# Reading a nanobody's interface with an LptE family protein

A tryptophan closes the chain of this target, an LptE family protein from unclassified Flavobacteriales. The starting binder, a 121-residue nanobody, sits against that ring and the nearby helices. Structures and outcomes here are all computed, with each effect drawn from a comparison of predicted complexes and none from measurement.

Target: MKKFLYIPLILILSSCGFYTFSGASINADIKNIKIGYFINEAENFKANLDRDITQKLTDFIIEQTDLSVNSNNYEIEINGKIISYDISPISISSNDFANQNRLSISVNVDFKNYINEKENYNQNFTRYVDYKSDQNLEEIESELTDQILEEICVDIFNKTFVNW

Starting nanobody: EVQLVESGGGLVQPGGSLRLSCAASGSDSRFHIMAWYRQAPGKGRELVAGILSDGNTHYADSVKGRFTISRDNAKNTLYLQMNSLRPEDTAVYYCAFKEYYFGRKGPYDYWGQGTLVTVSS

The two are predicted to dock like this:
Amino acid sequence: MKKFLYIPLILILSSCGFYTFSGASINADIKNIKIGYFINEAENFKANLDRDITQKLTDFIIEQTDLSVNSNNYEIEINGKIISYDISPISISSNDFANQNRLSISVNVDFKNYINEKENYNQNFTRYVDYKSDQNLEEIESELTDQILEEICVDIFNKTFVNW
Amino acid sequence: EVQLVESGGGLVQPGGSLRLSCAASGSDSRFHIMAWYRQAPGKGRELVAGILSDGNTHYADSVKGRFTISRDNAKNTLYLQMNSLRPEDTAVYYCAFKEYYFGRKGPYDYWGQGTLVTVSS
Repeated sequence: MKKFLYIPLILILSSCGFYTFSGASINADIKNIKIGYFINEAENFKANLDRDITQKLTDFIIEQTDLSVNSNNYEIEINGKIISYDISPISISSNDFANQNRLSISVNVDFKNYINEKENYNQNFTRYVDYKSDQNLEEIESELTDQILEEICVDIFNKTFVNW
Repeated sequence: EVQLVESGGGLVQPGGSLRLSCAASGSDSRFHIMAWYRQAPGKGRELVAGILSDGNTHYADSVKGRFTISRDNAKNTLYLQMNSLRPEDTAVYYCAFKEYYFGRKGPYDYWGQGTLVTVSS
């Protein structure tokens, strides 16, 4: 008797769900991106915020796409600027326990797609984090700004690359 | 380890309604992309609706005006309100999430096991 029972079983063990791609969708003709150094235009500032957002966005794009970063040969281009860095007190409906502050960062992004100009945009991106007013900002500021810049980079990525 | 669990599927008559839920458990992760997909027998998996962390939504043309996607960030839970259901909506429905942080290359890091929706008389 031939051992044909093992061959059908092996074929069944493969997960037969074909993965259909959605989310980050990039035209096959787009291979290179220029990422301009972010200009810090905020009147208030944290040191190295411009370097930090430029590096985070670059790293995110490299990790999540097949694009190469190339300032000399590119089909798409991102230029950005930090337009505000703001710390404001937040009123809570009851003054029982929590007075909070809001750290907010806004950037402006100019995106050019030289293959499909309909995808061009100029848009502001704003994110914030709330923290208790009794926390020492000098101790937590780097973690708060890191979180905010990461969220802004995700928003830029989604606007730029997520096509449903 | 993050696990996505869909619920709310079942048998419903044409014109009926169902509400699907998908909860992420096992992590304090944050997600920037959440979506519903469906797979009918003999067909590929197709996008139904997606929602981004900023609240921006997208719907497949076949479900626009009938389905509503939403999310609860505090509970890491994704919802799909399905109204005016039709027999062609019969499928296994899957949720898919993408983390905020660097994850695997690709549009999603996690998929649910699926919940069956059957629309028939």

Numbering runs sequentially along each chain, without an antibody scheme. Each round changes the template, the best binder so far.

## Round 1: G50N, Y100D

The binder's G50, in CDR2, only grazes target W164, while Y100, in CDR3, rests on target E151 and V154. In which direction do these changes shift predicted affinity?

Result: Downward; affinity likely drops steeply. No reliable pose emerges. Aspartate may be repelled by E151 and offers V154 no ring, though G50N could share the blame.

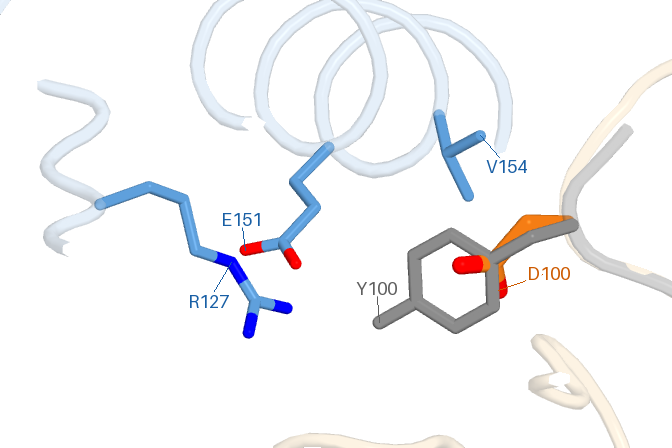
Y100D on the template's pose near target R127, E151 and V154, with the old side chain gray, the new orange and target residues blue. Dashes in these pictures mark polar contacts in a single prediction; the discussion ignores those that don't recur across predictions.

## Round 2: R30K, D54N, Y100H, Y101F

R30 in CDR1 forms a salt bridge with target E151, and D54 in CDR2 lies near the like-charged target D155. Y100 touches target E151 and V154, and Y101 target E150. Hypothetically, would these changes make binding worse or better?

Result: Much worse, by prediction, with no dependable pose. The smaller, more polar histidine may replace Y100 poorly, but its effect is not isolated.

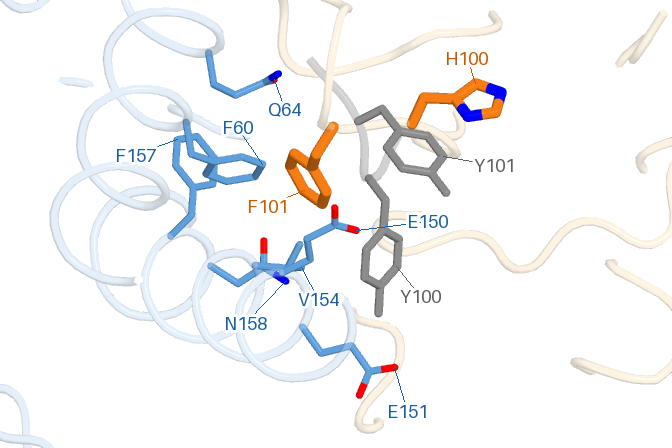
Y101F and Y100H with target F60, E150, E151 and V154.

## Round 3: G50L, H58R, Y100H, Y108I

G50 brushes target W164, and H58 in CDR2 lies against it. In CDR3, Y100 meets target E151 and V154, while Y108 skims target Y19, S22, G23 and W164. Is this set expected to be deleterious to binding?

Result: Yes, strongly so in the prediction, and placement is uncertain. Losing Y100 is again a suspect, as is crowding around W164.

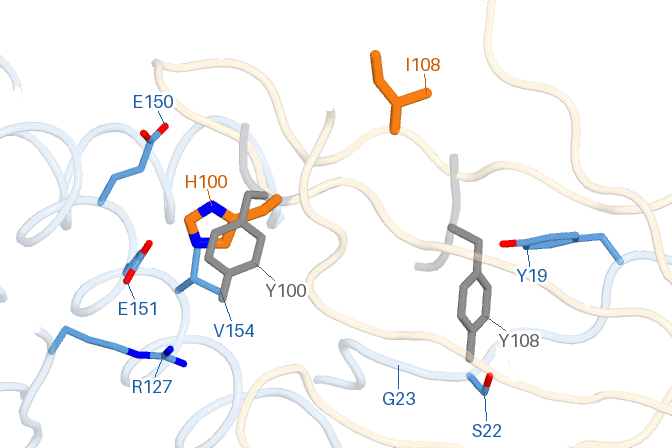
Y100H and Y108I on the template's pose, near target Y19, S22, E151 and V154.

## Round 4: D54I, D109E

D54 still faces the negative charge of target D155, and D109 in CDR3 has no stable contact. Is this variant likely to gain or lose affinity?

Result: Likely to gain a great deal, and it becomes the template. I54 packs against target F125 and D155, and E109 hydrogen-bonds to target T20. The pose shifts, with binder H32 moving its hydrogen bond from target N158 to E151 and binder S53 gaining one to D155. Replacing repulsion with nonpolar contact plausibly helps, though either change may contribute.

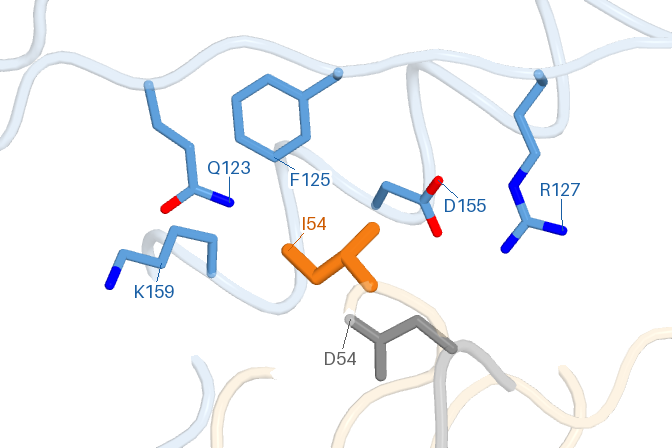
D54I with target F125, R127, D155 and K159.

## Round 5: F102L, G103E, P107E, Y108F

In CDR3, F102 nestles among target K56, F60, E150 and C153, and the G103 backbone hydrogen-bonds to target E63. P107 and Y108 make no lasting contact. Which way does predicted affinity move?

Result: Downward; affinity likely falls sharply, and no pose is trustworthy. Replacing glycine and proline could reshape the loop, while the added glutamates bring negative charge toward an acidic surface.

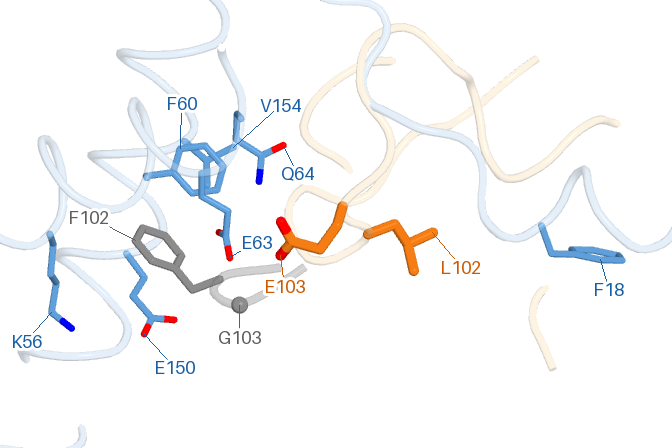
F102L and G103E on the template's pose, near target K56, F60, E63 and E150.

## Round 6: F102K, G106N

F102 lies on the patch around target F60, and G106 in CDR3 makes a backbone hydrogen bond to target Q64. Would this pair hypothetically weaken binding or strengthen it?

Result: Weaken it, as modelled. K102 forms salt bridges with target D146 and E150, but leaves F60 and sits near the positive target K56. N106 loses Q64. The new ion pairs apparently cannot offset these costs.

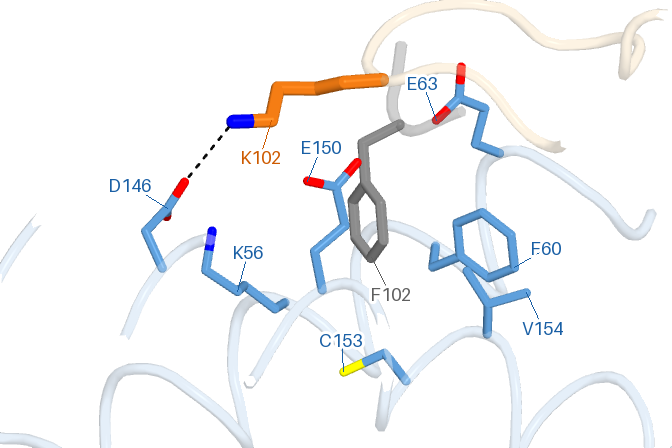
F102K with target K56, F60, D146 and E150.

## Round 7: I33D, R104I

I33 in CDR1 presses against target N158, V162 and W164. R104 in CDR3 holds target E63 and Q64 through its backbone. Are these changes predicted to be harmful?

Result: Yes, the predicted harm is large, and the binder finds no convincing position. Burying aspartate against valine and tryptophan is probably costly, and branched isoleucine may distort CDR3.

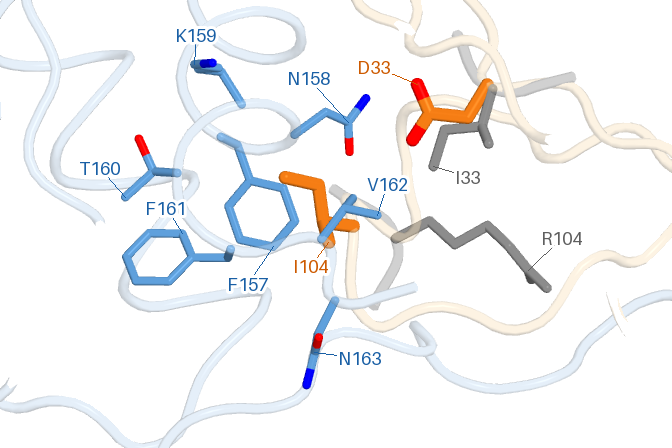
R104I and I33D on the template's pose, with target N158, V162 and N163.

## Round 8: N56D, Y100L, F102M, R104N

N56 in CDR2 hydrogen-bonds to target Q123. Y100 now spans target F60, Q64, V154, F157 and N158, F102 covers the F60 patch, and R104 holds target E63 and Q64. Is a gain or loss of affinity more likely?

Result: A loss is likely. D56 forms a salt bridge with target K159 and M102 retains the phenylalanine's partners, but L100 keeps only V154 and N104 only E63. The reduced coverage at position 100 is a plausible cause.

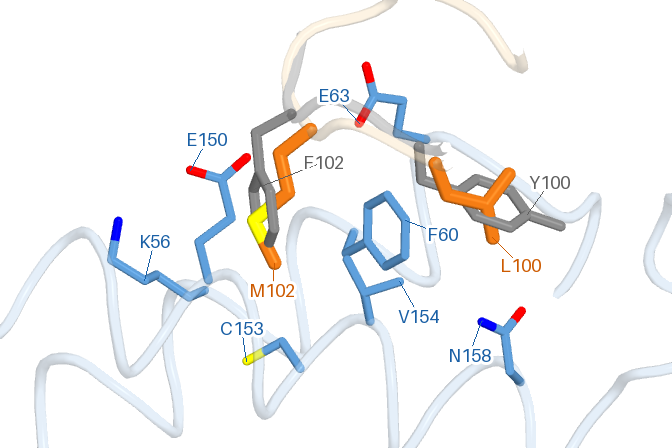
F102M and Y100L with target F60, E150, V154 and N158.

## Round 9: S53Q, E99R, Y101R, Y108T

S53 in CDR2 hydrogen-bonds to target R127 and D155. In CDR3, Y101 lightly touches target F60, E63 and Q64, while E99 and Y108 have no regular partner. Predict the direction of the affinity shift.

Result: Upward; affinity likely rises, and all four changes enter the template. Q53 both hydrogen-bonds to R127 and lies along it. The others add no firm contacts, so contacts explain little, though extra positive charge may suit the acidic helices.

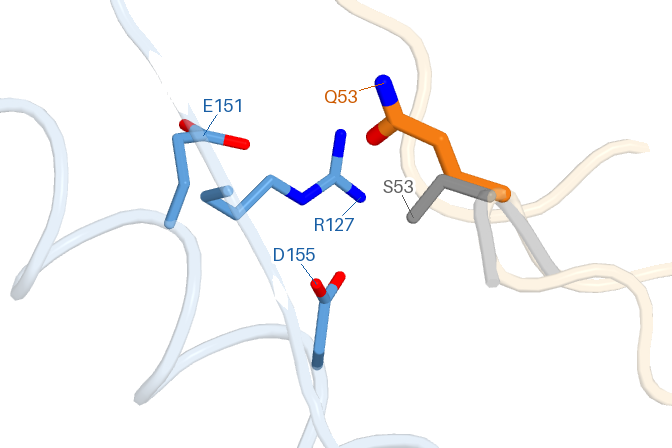
S53Q with target R127, E151 and D155.

## Round 10: G103D, R104T

The G103 backbone bonds to target E63, and that of R104 to E63 and Q64. Hypothetically, is the changed binder worse or better?

Result: Far worse, in the prediction. Both positions lose E63, leaving T104 bonded to Q64, and binder R30 loses its salt bridge to target E151. Added negative charge and lost glycine flexibility probably disfavor this approach to E63.

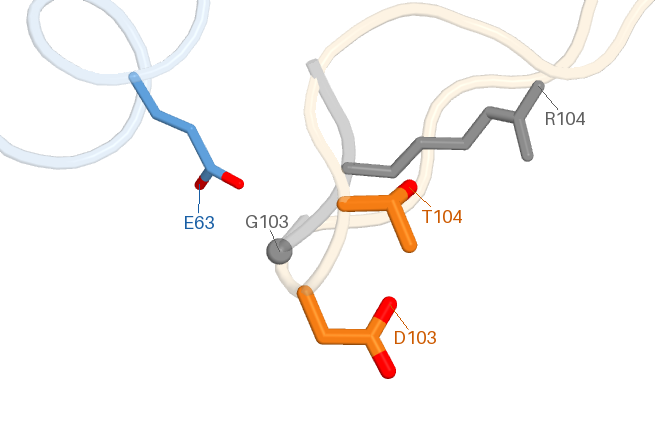
R104T and G103D with target E63.

## Round 11: I33H, Y100F

I33 contacts target N158, V162 and W164. Y100 covers the surface around target V154 and F157 and hydrogen-bonds to the target's G23 backbone. Is the pair deleterious to modelled binding?

Result: Yes, it is predicted to be deleterious. H33 gains a hydrogen bond to N158 but loses V162, as does binder L52. F100 keeps most of its packing but gives up G23 and N158. Either the missing hydroxyl or the reduced nonpolar contact could be responsible.

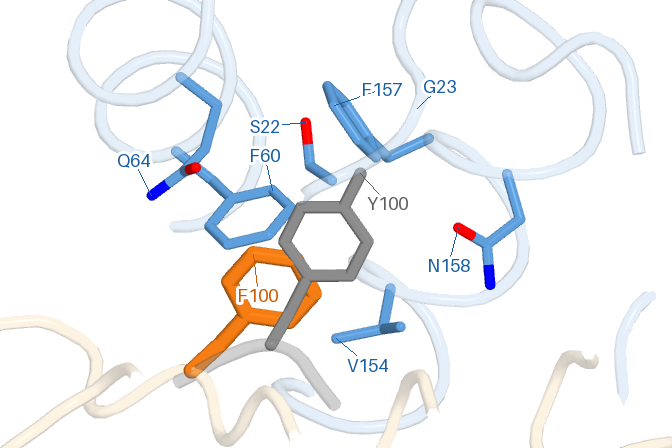
Y100F with target G23, F60, V154, F157 and N158.

## Round 12: L52I, Y100R, R101K, F102W

L52 in CDR2 leans on target N158, V162 and W164. Y100 and F102 both touch target F60, which R101 merely skims. Assess whether affinity is likely to be gained or lost.

Result: Likely lost, by a wide margin, with no well-defined pose. Arginine may fit the largely nonpolar site of Y100 badly, and tryptophan may be too bulky at 102.

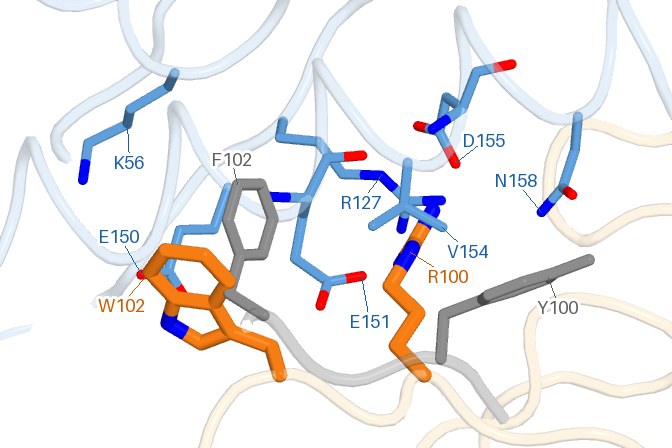
Y100R and F102W on the template's pose, near target K56, E150, V154 and N158.

## Round 13: Q53Y, F102L

Q53 bonds to and lies along target R127, while F102 contacts target K56, F60, E150 and C153. In which direction is affinity expected to shift?

Result: Neither; affinity is likely about unchanged, and the template stays. In a shifted pose, Y53 packs against target R127 and D155. L102 keeps F60 and E150, adding a backbone hydrogen bond to the latter. Leucine seems tolerable here, so it may not explain round 5.

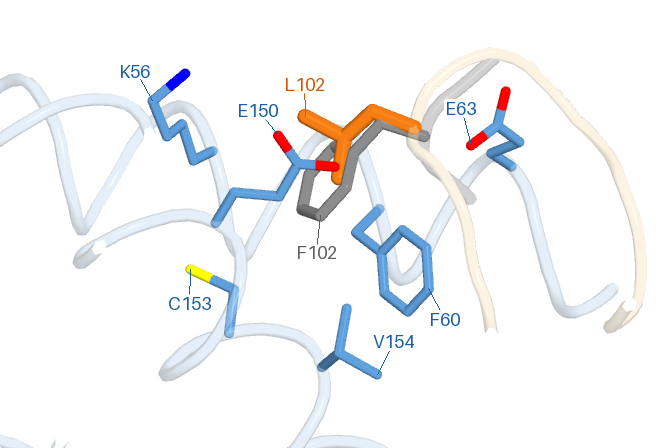
F102L with target K56, F60, E150 and C153.

## Round 14: H32F, I51F, F102V, P107L

H32 in CDR1 hydrogen-bonds to target E151 and touches V154, and F102 occupies the F60 patch. I51 in CDR2 grazes target W164, and P107 target S22 and G23. Would predicted binding get worse or better?

Result: Much worse, by prediction, and the pose is unresolved. Phenylalanine cannot supply histidine's hydrogen bond, and valine may be too short at 102, but no single cause is established.

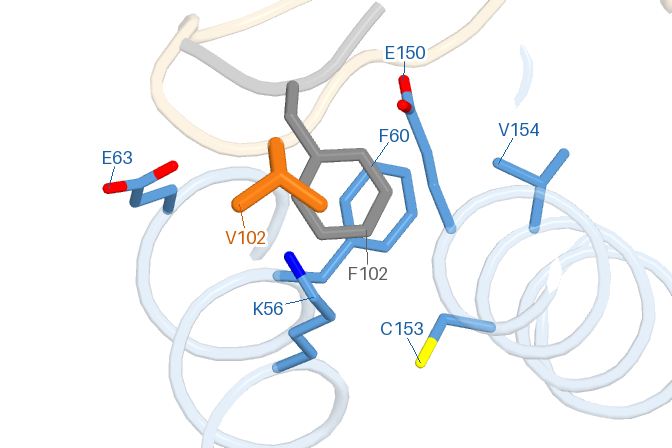
F102V with target K56, F60, E150 and C153.

## Round 15: R30E, N56D

R30 packs against target E151 and forms a salt bridge with it. N56 has only faint contact with target Q123 and K159. Are these changes expected to be deleterious?

Result: No; they are predicted to be advantageous, and both join the template. E30 pairs with target R127, D56 with target K159, and binder R99 takes over E151. Better charge matching probably explains the gain, and suggests N56D was not the problem in round 8.

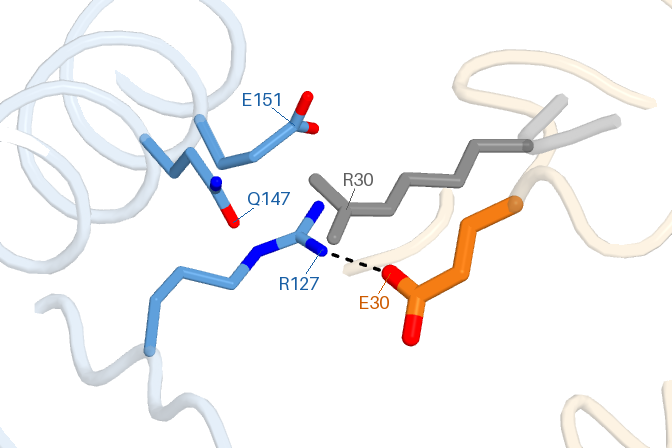
R30E with target R127, Q147 and E151.

## Round 16: I33R, I54A, K98R, R99L

I33 rests on target N158 and W164, and I54 on target D155 and K159. In CDR3, K98 brushes target S22 and R99 pairs with target E151. Is the variant likely to gain or lose affinity?

Result: Likely to lose heavily. R33 keeps only W164, and R98 hydrogen-bonds to the target's N163 backbone, but A54 and L99 have no stable partners. Losing both packing and a salt bridge probably outweighs the new bond.

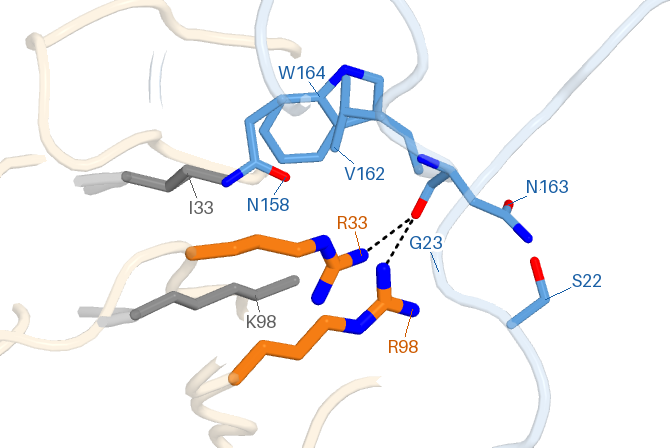
I33R and K98R with target S22, N158, N163 and W164.

## What this target wants

The best design comes from round 15 and carries R30E, S53Q, D54I, N56D, E99R, Y101R, Y108T and D109E. Its modelled interface is confident, and its predicted binding is far better than the starting nanobody's.

Final nanobody: EVQLVESGGGLVQPGGSLRLSCAASGSDSEFHIMAWYRQAPGKGRELVAGILQIGDTHYADSVKGRFTISRDNAKNTLYLQMNSLRPEDTAVYYCAFKRYRFGRKGPTEYWGQGTLVTVSS

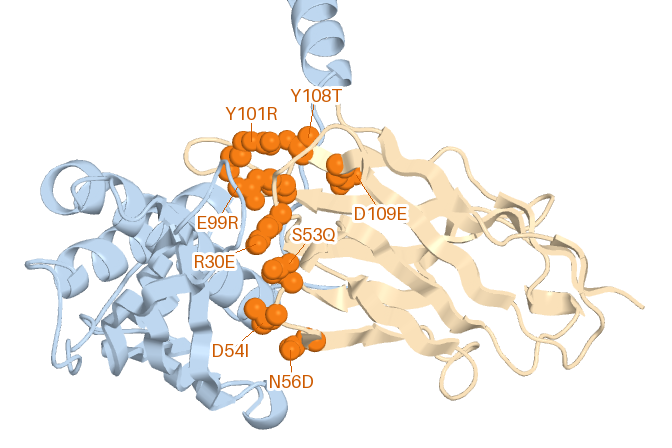
The final complex, with the target pale blue, the binder pale orange and side chains that differ from the start as orange spheres.

Because changes always come in groups, preferences at single positions are inferences. The predictions favor tyrosine at binder position 100, spread across target F60, V154 and F157; every variant replacing it fares worse. Position 102 suits a sizeable nonpolar side chain against F60, with phenylalanine retained and leucine apparently tolerated. Binder I33, L47, L52 and H58 surround target W164, and the backbone of binder G103, R104 and G106 holds target E63 and Q64.

The predictions also favor matched polar partners: binder E30 and Q53 at target R127, binder D56 at target K159, and binder R99 and H32 at target E151. Beside target D155, isoleucine appears to suit position 54 better than aspartate or alanine. They argue against charged or polar replacements for I33, new acids at 100 or 103, and changes that disturb the CDR3 backbone's hold on E63 and Q64.